User: The target is a helicase from Rothia amarae, possibly a single domain of it.

Target sequence: MNTFTVTLEGLTSEALTRRLESAGIQLNTHAQTLLEPKFFDFSKTGKYRVQLVTVADLGFTEPANLPAIYRRIRERGFALCPLELAPYLRLSWRTQPTSRNSTLTGQHKSPDSAVNVSTPPLSSDPYVPKGFYLRNVDGTLWLRGYICDDEHENALDTVFAVLPT

Starting minibinder: MTFEELKQKAKELFIKYKDNFKTGIVDFFKEVHELLKEVGDKERIAKAFKEAKEELGKGLEEMLDMVADFLNAWN

Folding the sequences together gives this model.
Amino acid sequence: MNTFTVTLEGLTSEALTRRLESAGIQLNTHAQTLLEPKFFDFSKTGKYRVQLVTVADLGFTEPANLPAIYRRIRERGFALCPLELAPYLRLSWRTQPTSRNSTLTGQHKSPDSAVNVSTPPLSSDPYVPKGFYLRNVDGTLWLRGYICDDEHENALDTVFAVLPT
Amino acid sequence: MTFEELKQKAKELFIKYKDNFKTGIVDFFKEVHELLKEVGDKERIAKAFKEAKEELGKGLEEMLDMVADFLNAWN
């Protein structure tokens, strides 16, 4: 089962930060940028049912870039997630499969079990983070942000969080 | 450029940005992107950054991870 119920609680920046820290959740620098008020609406509330899909589940037979993936998500009757969903999904999902930090080991990449939280683009500037992704690295739960260009093609096993409509 | 020159550039980037990484992150990745355009070889760049980090010591693990993420997500 790859469906989650996630409640956005409208926590202040300080309260959300304390919650992430007390849960042992690590943030990278892109995630810190995304949590700035110019991107992140701390007052957002709501209950969401979240589903995980792969690029292959969306009907792609070859790797696909983010704009194509997001278009297909909508075509298949899903919606993209609000940016604000990712910290609450991270807090509620403690059992994400662990993976090794293969970045430091070079060419042989273990499955990373990463989940990209699909979010409408915040900016046309490719150096502005696209959104959050979630990983469990060697037992440490991460809330991370990422940058990418729109031409980058995501492998068929890449996982996105989406909203069923 | 030679691998030693590339490694020295990676060291300089780590040193230039490590104490102000959040405020300089856009400029950091623009400079990494310029290296990618000049070198044209993601694996060579990844090795250079990995070796540069090993020579500079501890404290650069996040920056290295984020360079690797960038190289995997950028053409």
């Amino acid at each position: 089962m790859n469906t989650f119920t996630v409640t956005l609680e409208g926590l202040t920046s300080e309260a959300l930060t304390r919650r992430l820290e007390s849960a042992g959740i690590q943030l990278n620098t892109h995630a810190q940028t995304l949590l700035e008020p110019k991107f992140f609406d701390f007052s957002k509330t709501g209950k969401y049912r979240v589903q995980l899909v792969t690029v292959a589940d969306l009907g792609f037979t070859e790797p696909a870039n983010l704009p194509a993936i997001y278009r297909r998500i909508r075509e298949r009757g899903f919606a993209l997630c609000p940016l604000e969903l990712a910290p609450y999904l991270r807090l509620s999902w403690r059992t994400q499969p662990t993976s090794r930090n293969s970045t430091l080991t070079g060419q042989h990449k273990s499955p990373d079990s990463a989940v990209n939280v699909s979010t409408p683009p915040l900016s046309s500037d490719p150096y502005v983070p696209k959104g959050f992704y979630l990983r469990n690295v060697d037992g440490t739960l991460w809330l991370r942000g990422y940058i990418c260009d729109d031409e980058h093609e995501n492998a068929l096993d890449t996982v996105f969080a989406v909203l069923p409509t | 450029m030679t691998f030693e020159e590339l490694k020295q550039k990676a060291k300089e980037l780590f040193i230039k940005y490590k104490d102000n990484f959040k405020t300089g992150i856009v400029d950091f990745f623009k400079e990494v992107h310029e290296l990618l355009k000049e070198v044209g070889d993601k694996e060579r760049i990844a090795k250079a950054f990995k070796e540069a980090k090993e020579e500079l010591g501890k404290g650069l693990e996040e920056m290295l991870d984020m360079v690797a993420d960038f190289l995997n997500a950028w053409n």

Advisor: Every structure here, and every gain, loss or lack of change, is a computed estimate rather than a measurement.

User: The first design combines Lys22Arg, His33Met, Glu62Ser and Ala73His. Binder Lys22 lies against target Thr29 and Gln32 and forms a salt bridge with Glu36, and His33 hydrogen-bonds to target Tyr127. Glu62 meets target Asn28 and hydrogen-bonds to Thr29, while Ala73 rests on target Cys148. What happens?

Advisor: It is predicted to bind far more weakly, and the model cannot place it reliably. Lost hydrogen bonds may contribute, but no single mutation can be blamed. The starting design remains the reference.

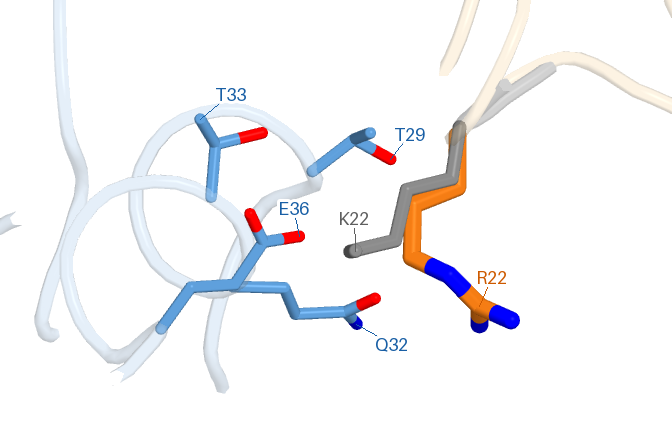
Lys22Arg overlaid on the earlier pose near target Thr29, Gln32 and Glu36, with the old side chain gray, the new one orange and target residues blue. In every panel, a dashed line is a polar contact in that particular model; the text counts only contacts that most of the models share.

User: What about Lys22Arg with Glu62Tyr, Asn72Leu and Ala73Gly? The newly mutated position, Asn72, hydrogen-bonds through its backbone to target His152.

Advisor: The predicted effect is strongly negative. Arg22 retains only target Thr29, Tyr62 finds no stable partner, and Gly73 just grazes the surface, although Leu72 keeps the backbone bond. Losing the salt bridge and Glu62's hydrogen bonds probably matters.

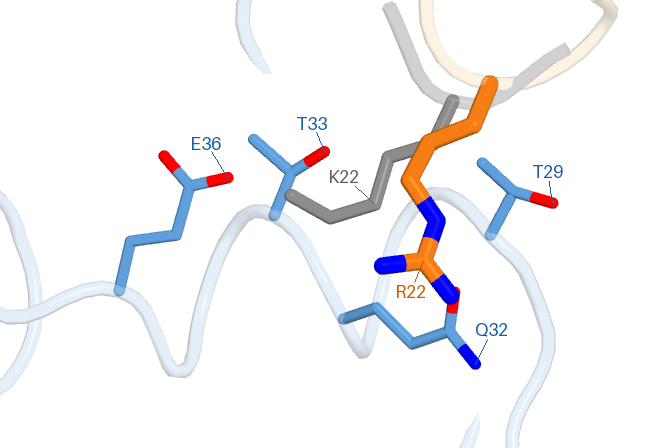
Lys22Arg beside target Thr29, Gln32 and Glu36.

User: And Thr23Glu with Val26Thr, in the binder's second helix? Thr23 has no lasting contact, and Val26 sits against target Tyr127.

Advisor: This design is predicted to bind more tightly and becomes the reference. Glu23 stays out of contact, and Thr26, similar in shape to valine, still meets Tyr127. The contacts do not explain the gain.

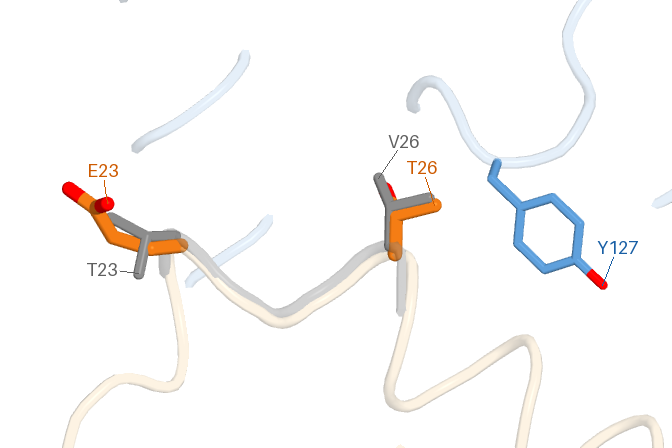
Val26Thr and Thr23Glu, shown with target Tyr127.

User: Next come Phe29Tyr and Asn72Gly. Binder Phe29 nestles against target His30, Tyr127 and Ile147, and Asn72 has its backbone bond to target His152.

Advisor: By the model, it is much less likely to bind, and no dependable pose emerges. The added hydroxyl might be hard to bury, or glycine might loosen the fourth helix. Neither mutation is kept.

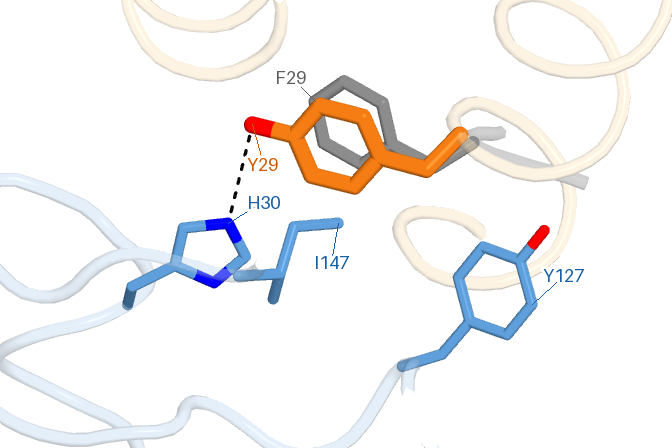
Phe29Tyr among target His30, Tyr127 and Ile147.

User: How about Lys22Arg, Lys30Val, Leu64Tyr and Phe70Asn? Besides Lys22's salt bridge, these involve Lys30 on target Tyr127, Leu64 on target Leu104 and Phe70 on target Ile147.

Advisor: The set is predicted to be very harmful. Arg22 and Val30 preserve the old contacts, but Tyr64 leaves Leu104 and Asn70 scarcely reaches Ile147. Binder Asn72 and Ala73 also lose their hold on target His152, Cys148 and Asp149. Weaker hydrophobic packing may unseat the fourth helix.

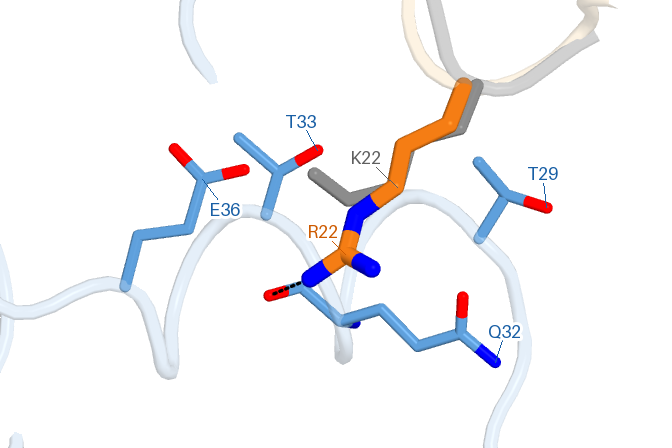
Lys22Arg with target Thr29, Gln32 and Glu36.

User: Suppose Lys22Arg comes with Glu43Tyr, Glu62Leu and Ala68Leu. Lys22 and Glu62 both hold target Thr29, Glu43 brushes target Gln107, and Ala68 touches target Leu104.

Advisor: Predicted binding is far weaker, with no trustworthy pose. Leucine cannot make Glu62's side-chain hydrogen bonds and might be crowded at position 68, though the causes cannot be separated.

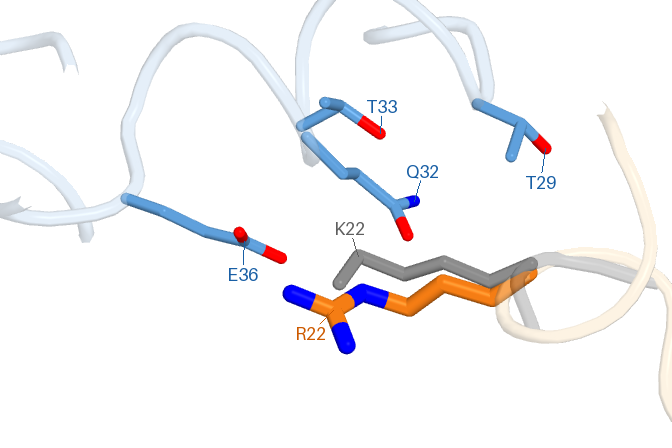
Lys22Arg superimposed on the earlier pose, by target Thr29, Gln32 and Glu36.

User: What do Lys22Val and Asp65Arg do? Lys22 pairs with target Glu36, while Asp65 now only skims target Asn101 and Arg144.

Advisor: They have a large negative predicted effect, and the binder's placement becomes uncertain. Valine cannot form the salt bridge, and Arg65 would bring a positive charge near Arg144, so both changes are plausibly unfavorable.

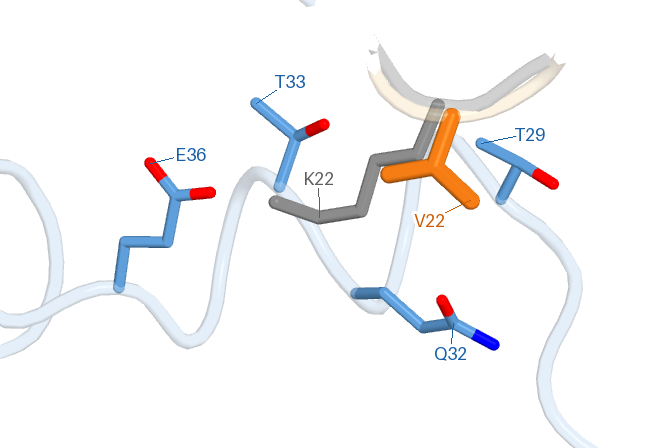
Lys22Val laid onto the earlier pose, facing target Thr29, Gln32 and Glu36.

User: Consider Thr26Ile and Asn75Tyr. Thr26 contacts target Tyr127. Asn75, at the binder's tail, hydrogen-bonds through its backbone to target Asp149 and also bonds to the backbone of target Glu151.

Advisor: This design is far less likely to bind, by the model. Ile26 still meets Tyr127, but Tyr75 makes only glancing contacts, and binder Ala73 loses a backbone bond to Asp149. The bulky ring probably fits this acidic loop poorly.

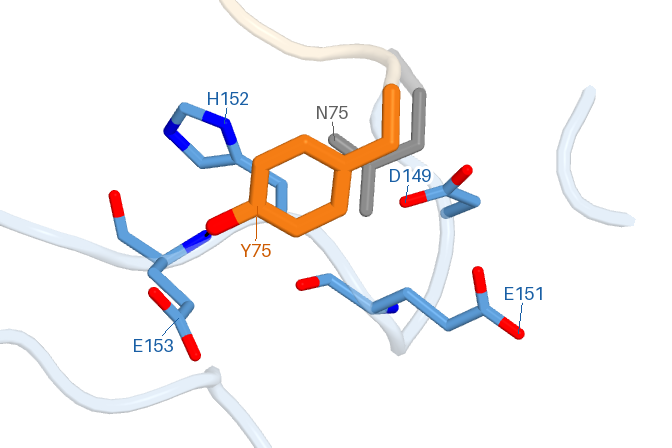
Asn75Tyr near target Asp149, Glu151, His152 and Glu153.

User: What of Phe14Tyr, Ile25Val, Arg44Met and Asn75Ser? Phe14 and Arg44 have no regular target partner, Ile25 touches target Thr29 and His30, and Asn75 bonds to target Asp149 and Glu151.

Advisor: The predicted effect is positive, making this the reference. Ser75 keeps the backbone bond to Asp149, adds a hydrogen bond to it, and rests against Glu151. Val25 retains only Thr29, Tyr14 and Met44 stay out of contact, and binder Leu64 picks up target Thr103. A small hydroxyl may suit the acidic loop, although the credit belongs to the whole set.

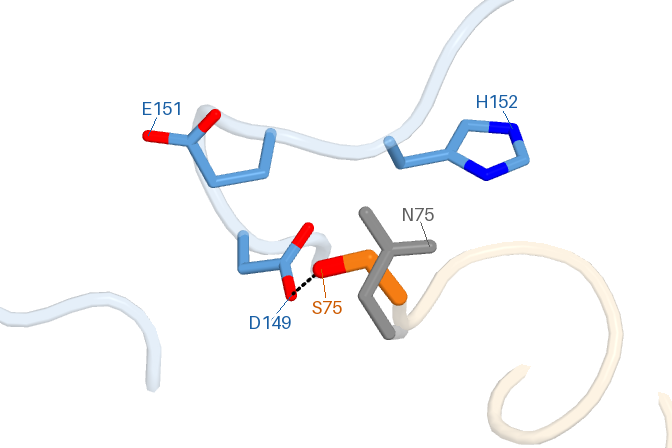
Asn75Ser beside target Asp149, Glu151 and His152.

User: And Asp65Ser with Met66Ile? Asp65 lightly touches target Asn101, Thr103 and Arg144, while Met66 lies across target Thr29 and His30.

Advisor: The pair is predicted to be very harmful, leaving no reliable pose. Branched isoleucine may not fit where flexible methionine does, and serine removes a negative charge near Arg144.

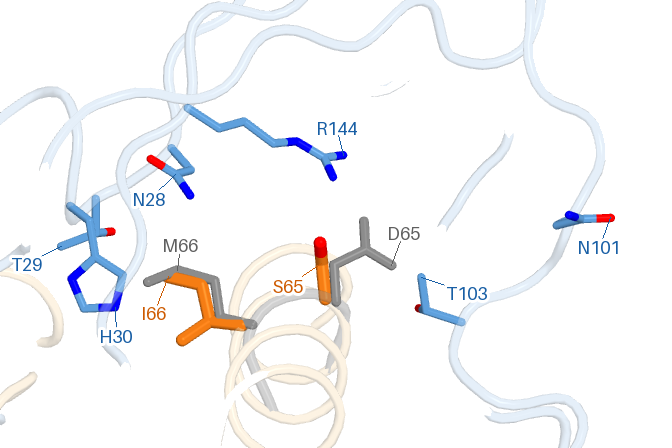
Met66Ile and Asp65Ser, with target Thr29, His30, Asn101 and Arg144.

User: How do Phe21Trp and Glu62Asp fare? Both original residues contact target Thr29, Phe21 by packing and Glu62 by hydrogen bonds to its side chain and backbone.

Advisor: The design is predicted to bind more weakly, though less drastically so than the previous one. Trp21 gains a hydrogen bond to Thr29, and binder Ser75 gains one to target Glu151. However, Asp62 hardly reaches Asn28 or Thr29, and binder Phe29 loses target His30. Aspartate keeps the charge but seems too short.

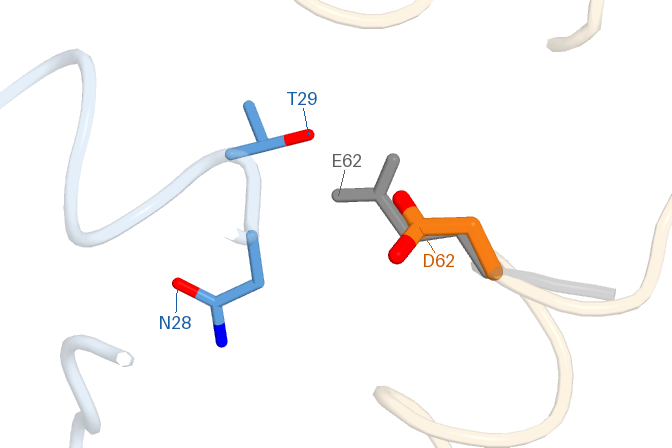
Glu62Asp next to target Asn28 and Thr29.

User: Take Lys22Tyr and Met66Lys, replacing the partner of target Glu36 and the methionine on target Thr29 and His30.

Advisor: By the model, binding is much less likely, and the pose is unresolved. Tyrosine gives up the salt bridge, while lysine probably puts a charge where nonpolar packing is preferred.

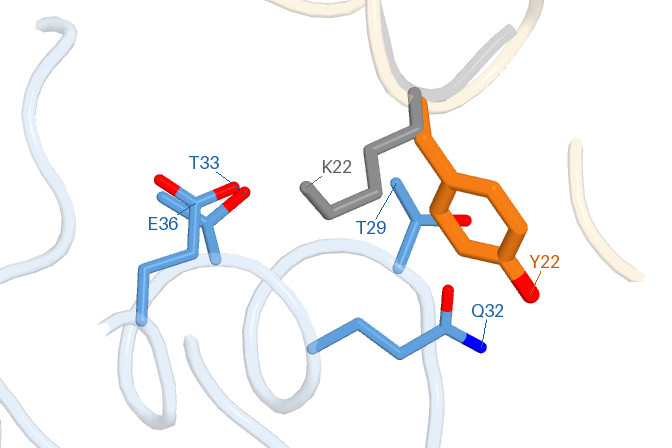
Lys22Tyr placed on the earlier pose, near target Thr29, Gln32 and Glu36.

User: What about Lys50Arg and Ala73Arg? Lys50, in the third helix, now just grazes target Thr103 and Leu104, and Ala73 rests on target Cys148.

Advisor: Together they are predicted to be helpful, and both enter the reference. Arg50 hydrogen-bonds to the backbone of Leu104. Arg73 hydrogen-bonds to target Asn116, lies along Tyr146 and Cys148, and has a backbone bond with Asp149. Arginine's length and polar tip probably reach partners that the shorter residues miss, though either mutation could carry the gain.

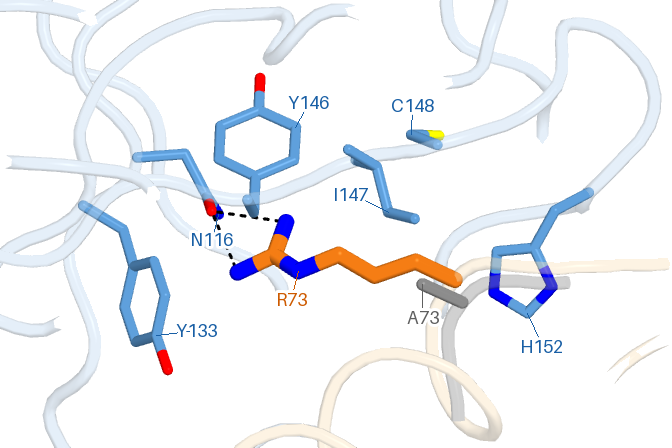
Ala73Arg among target Asn116, Tyr146 and Cys148.

User: Now Phe21Tyr, Glu43Ser, Glu62Leu and Asp65Asn. Phe21 and Glu62 hold target Thr29, Glu43 brushes target Gly106, and Asp65 forms a salt bridge with target Arg144 in this reference.

Advisor: The predicted effect is strongly negative, with no convincing placement. Neutralizing positions 62 and 65 plausibly costs both the Thr29 hydrogen bonds and the salt bridge.

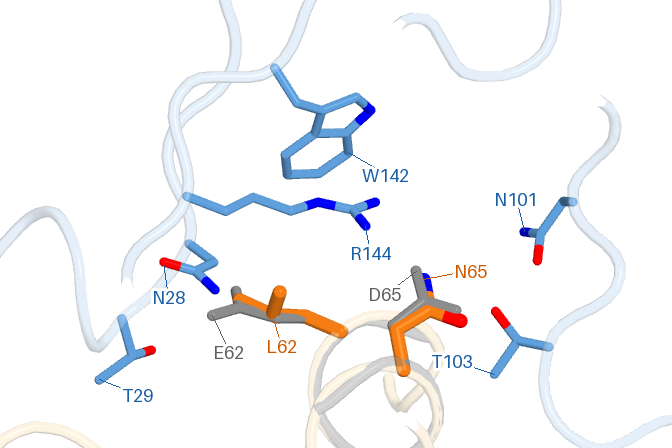
Glu62Leu and Asp65Asn overlaid on the earlier pose, with target Asn28, Thr29 and Arg144.

User: And Lys22Arg, Phe29Asn, Leu64Ile and Asn72Asp? Lys22 meets target Thr29, Gln32 and Glu36, and Phe29 meets target His30, Tyr127 and Ile147. Leu64 touches target Leu104, and Asn72 touches target Lys109 and His152.

Advisor: It is predicted to bind more weakly. Asp72 keeps its contacts and Arg22 its salt bridge, but Arg22 loses Thr29, Asn29 loses His30, and Ile64 leaves Leu104. Binder Glu62, Asp65 and Met66 also shed contacts. Looser packing probably outweighs new contacts from binder Arg73 and Trp74.

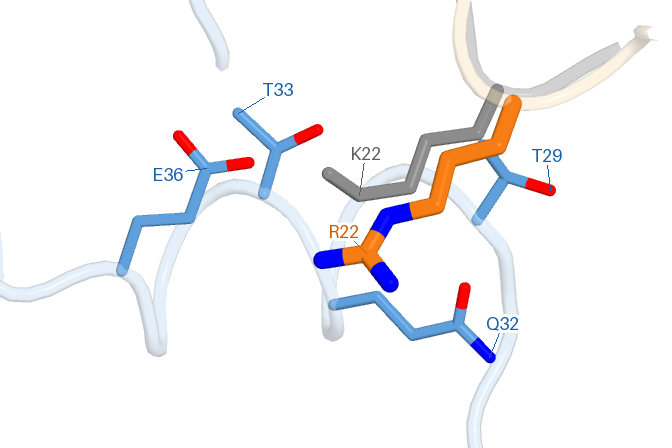
Lys22Arg alongside target Thr29, Gln32 and Glu36.

User: What happens with Lys42Val and Met66Ser? Lys42 only skims target His152, and Met66 covers target Thr29 and His30.

Advisor: The pair is predicted to be very harmful. Neither new residue holds a contact. Binder Arg73 gains target Tyr133, but Glu62 loses target Asn28 and Asp65 loses its salt bridge. Serine is probably too small to fill methionine's place.

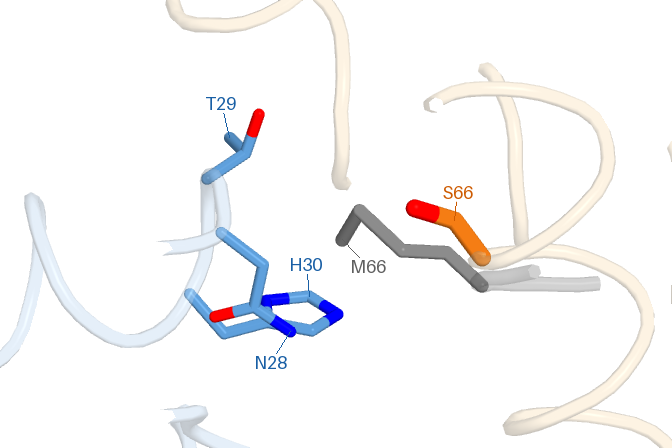
Met66Ser near target Asn28, Thr29 and His30.

User: How about Lys42Pro with Ala46Val? Lys42 has that faint contact with target His152, and Ala46 sits on target Leu104.

Advisor: They are predicted to be harmless but bring no gain, so the reference stands. Pro42 has no lasting contact, and Val46 just brushes target Gly106. Lys42 seems dispensable, which points toward Met66Ser as the previous design's problem.

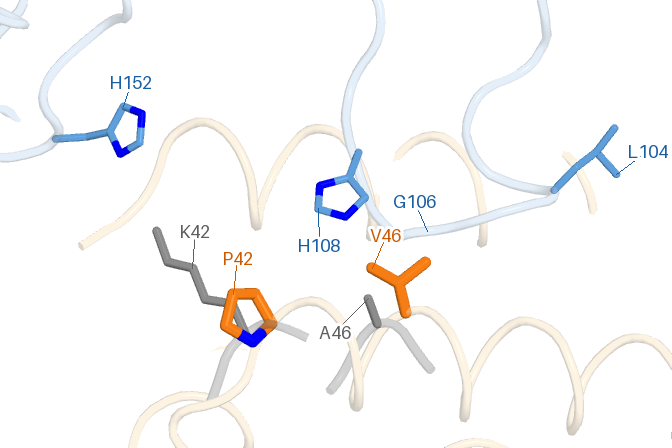
Ala46Val and Lys42Pro, with target Leu104, Gly106 and His152.

User: Which design is best overall, and what does this target want?

Advisor: The best carries Phe14Tyr, Thr23Glu, Ile25Val, Val26Thr, Arg44Met, Lys50Arg, Ala73Arg and Asn75Ser. It is predicted to bind far more tightly than the start, with a confidently modelled interface.

Final sequence: MTFEELKQKAKELYIKYKDNFKEGVTDFFKEVHELLKEVGDKEMIAKAFREAKEELGKGLEEMLDMVADFLNRWS

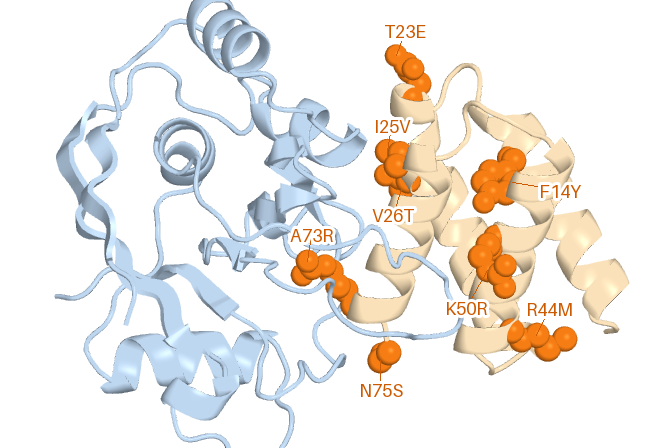
The final complex, with the target pale blue, the binder pale orange and side chains that differ from the start as orange spheres.

Around target Thr29 and His30, the predictions favor binder Phe21 and an unbranched, nonpolar Met66 for packing, Glu62 for hydrogen bonds, and Lys22 to pair with target Glu36. Target Tyr127 and Ile147 appear to want aromatic cover from binder Phe29, Phe70 and Trp74, with His33 hydrogen-bonding to Tyr127. Binder Leu64 suits target Leu104, and acidic Asp65 suits target Arg144. The predictions also favor long hydrogen-bond donors at binder positions 50 and 73, and a small polar residue at 75 beside target Asp149.

They disfavor shortening or neutralizing Glu62, replacing Lys22, Asp65 or Met66, making the packing phenylalanines polar, and putting a bulky ring at 75. Every design changed several residues together, so each preference is an inference.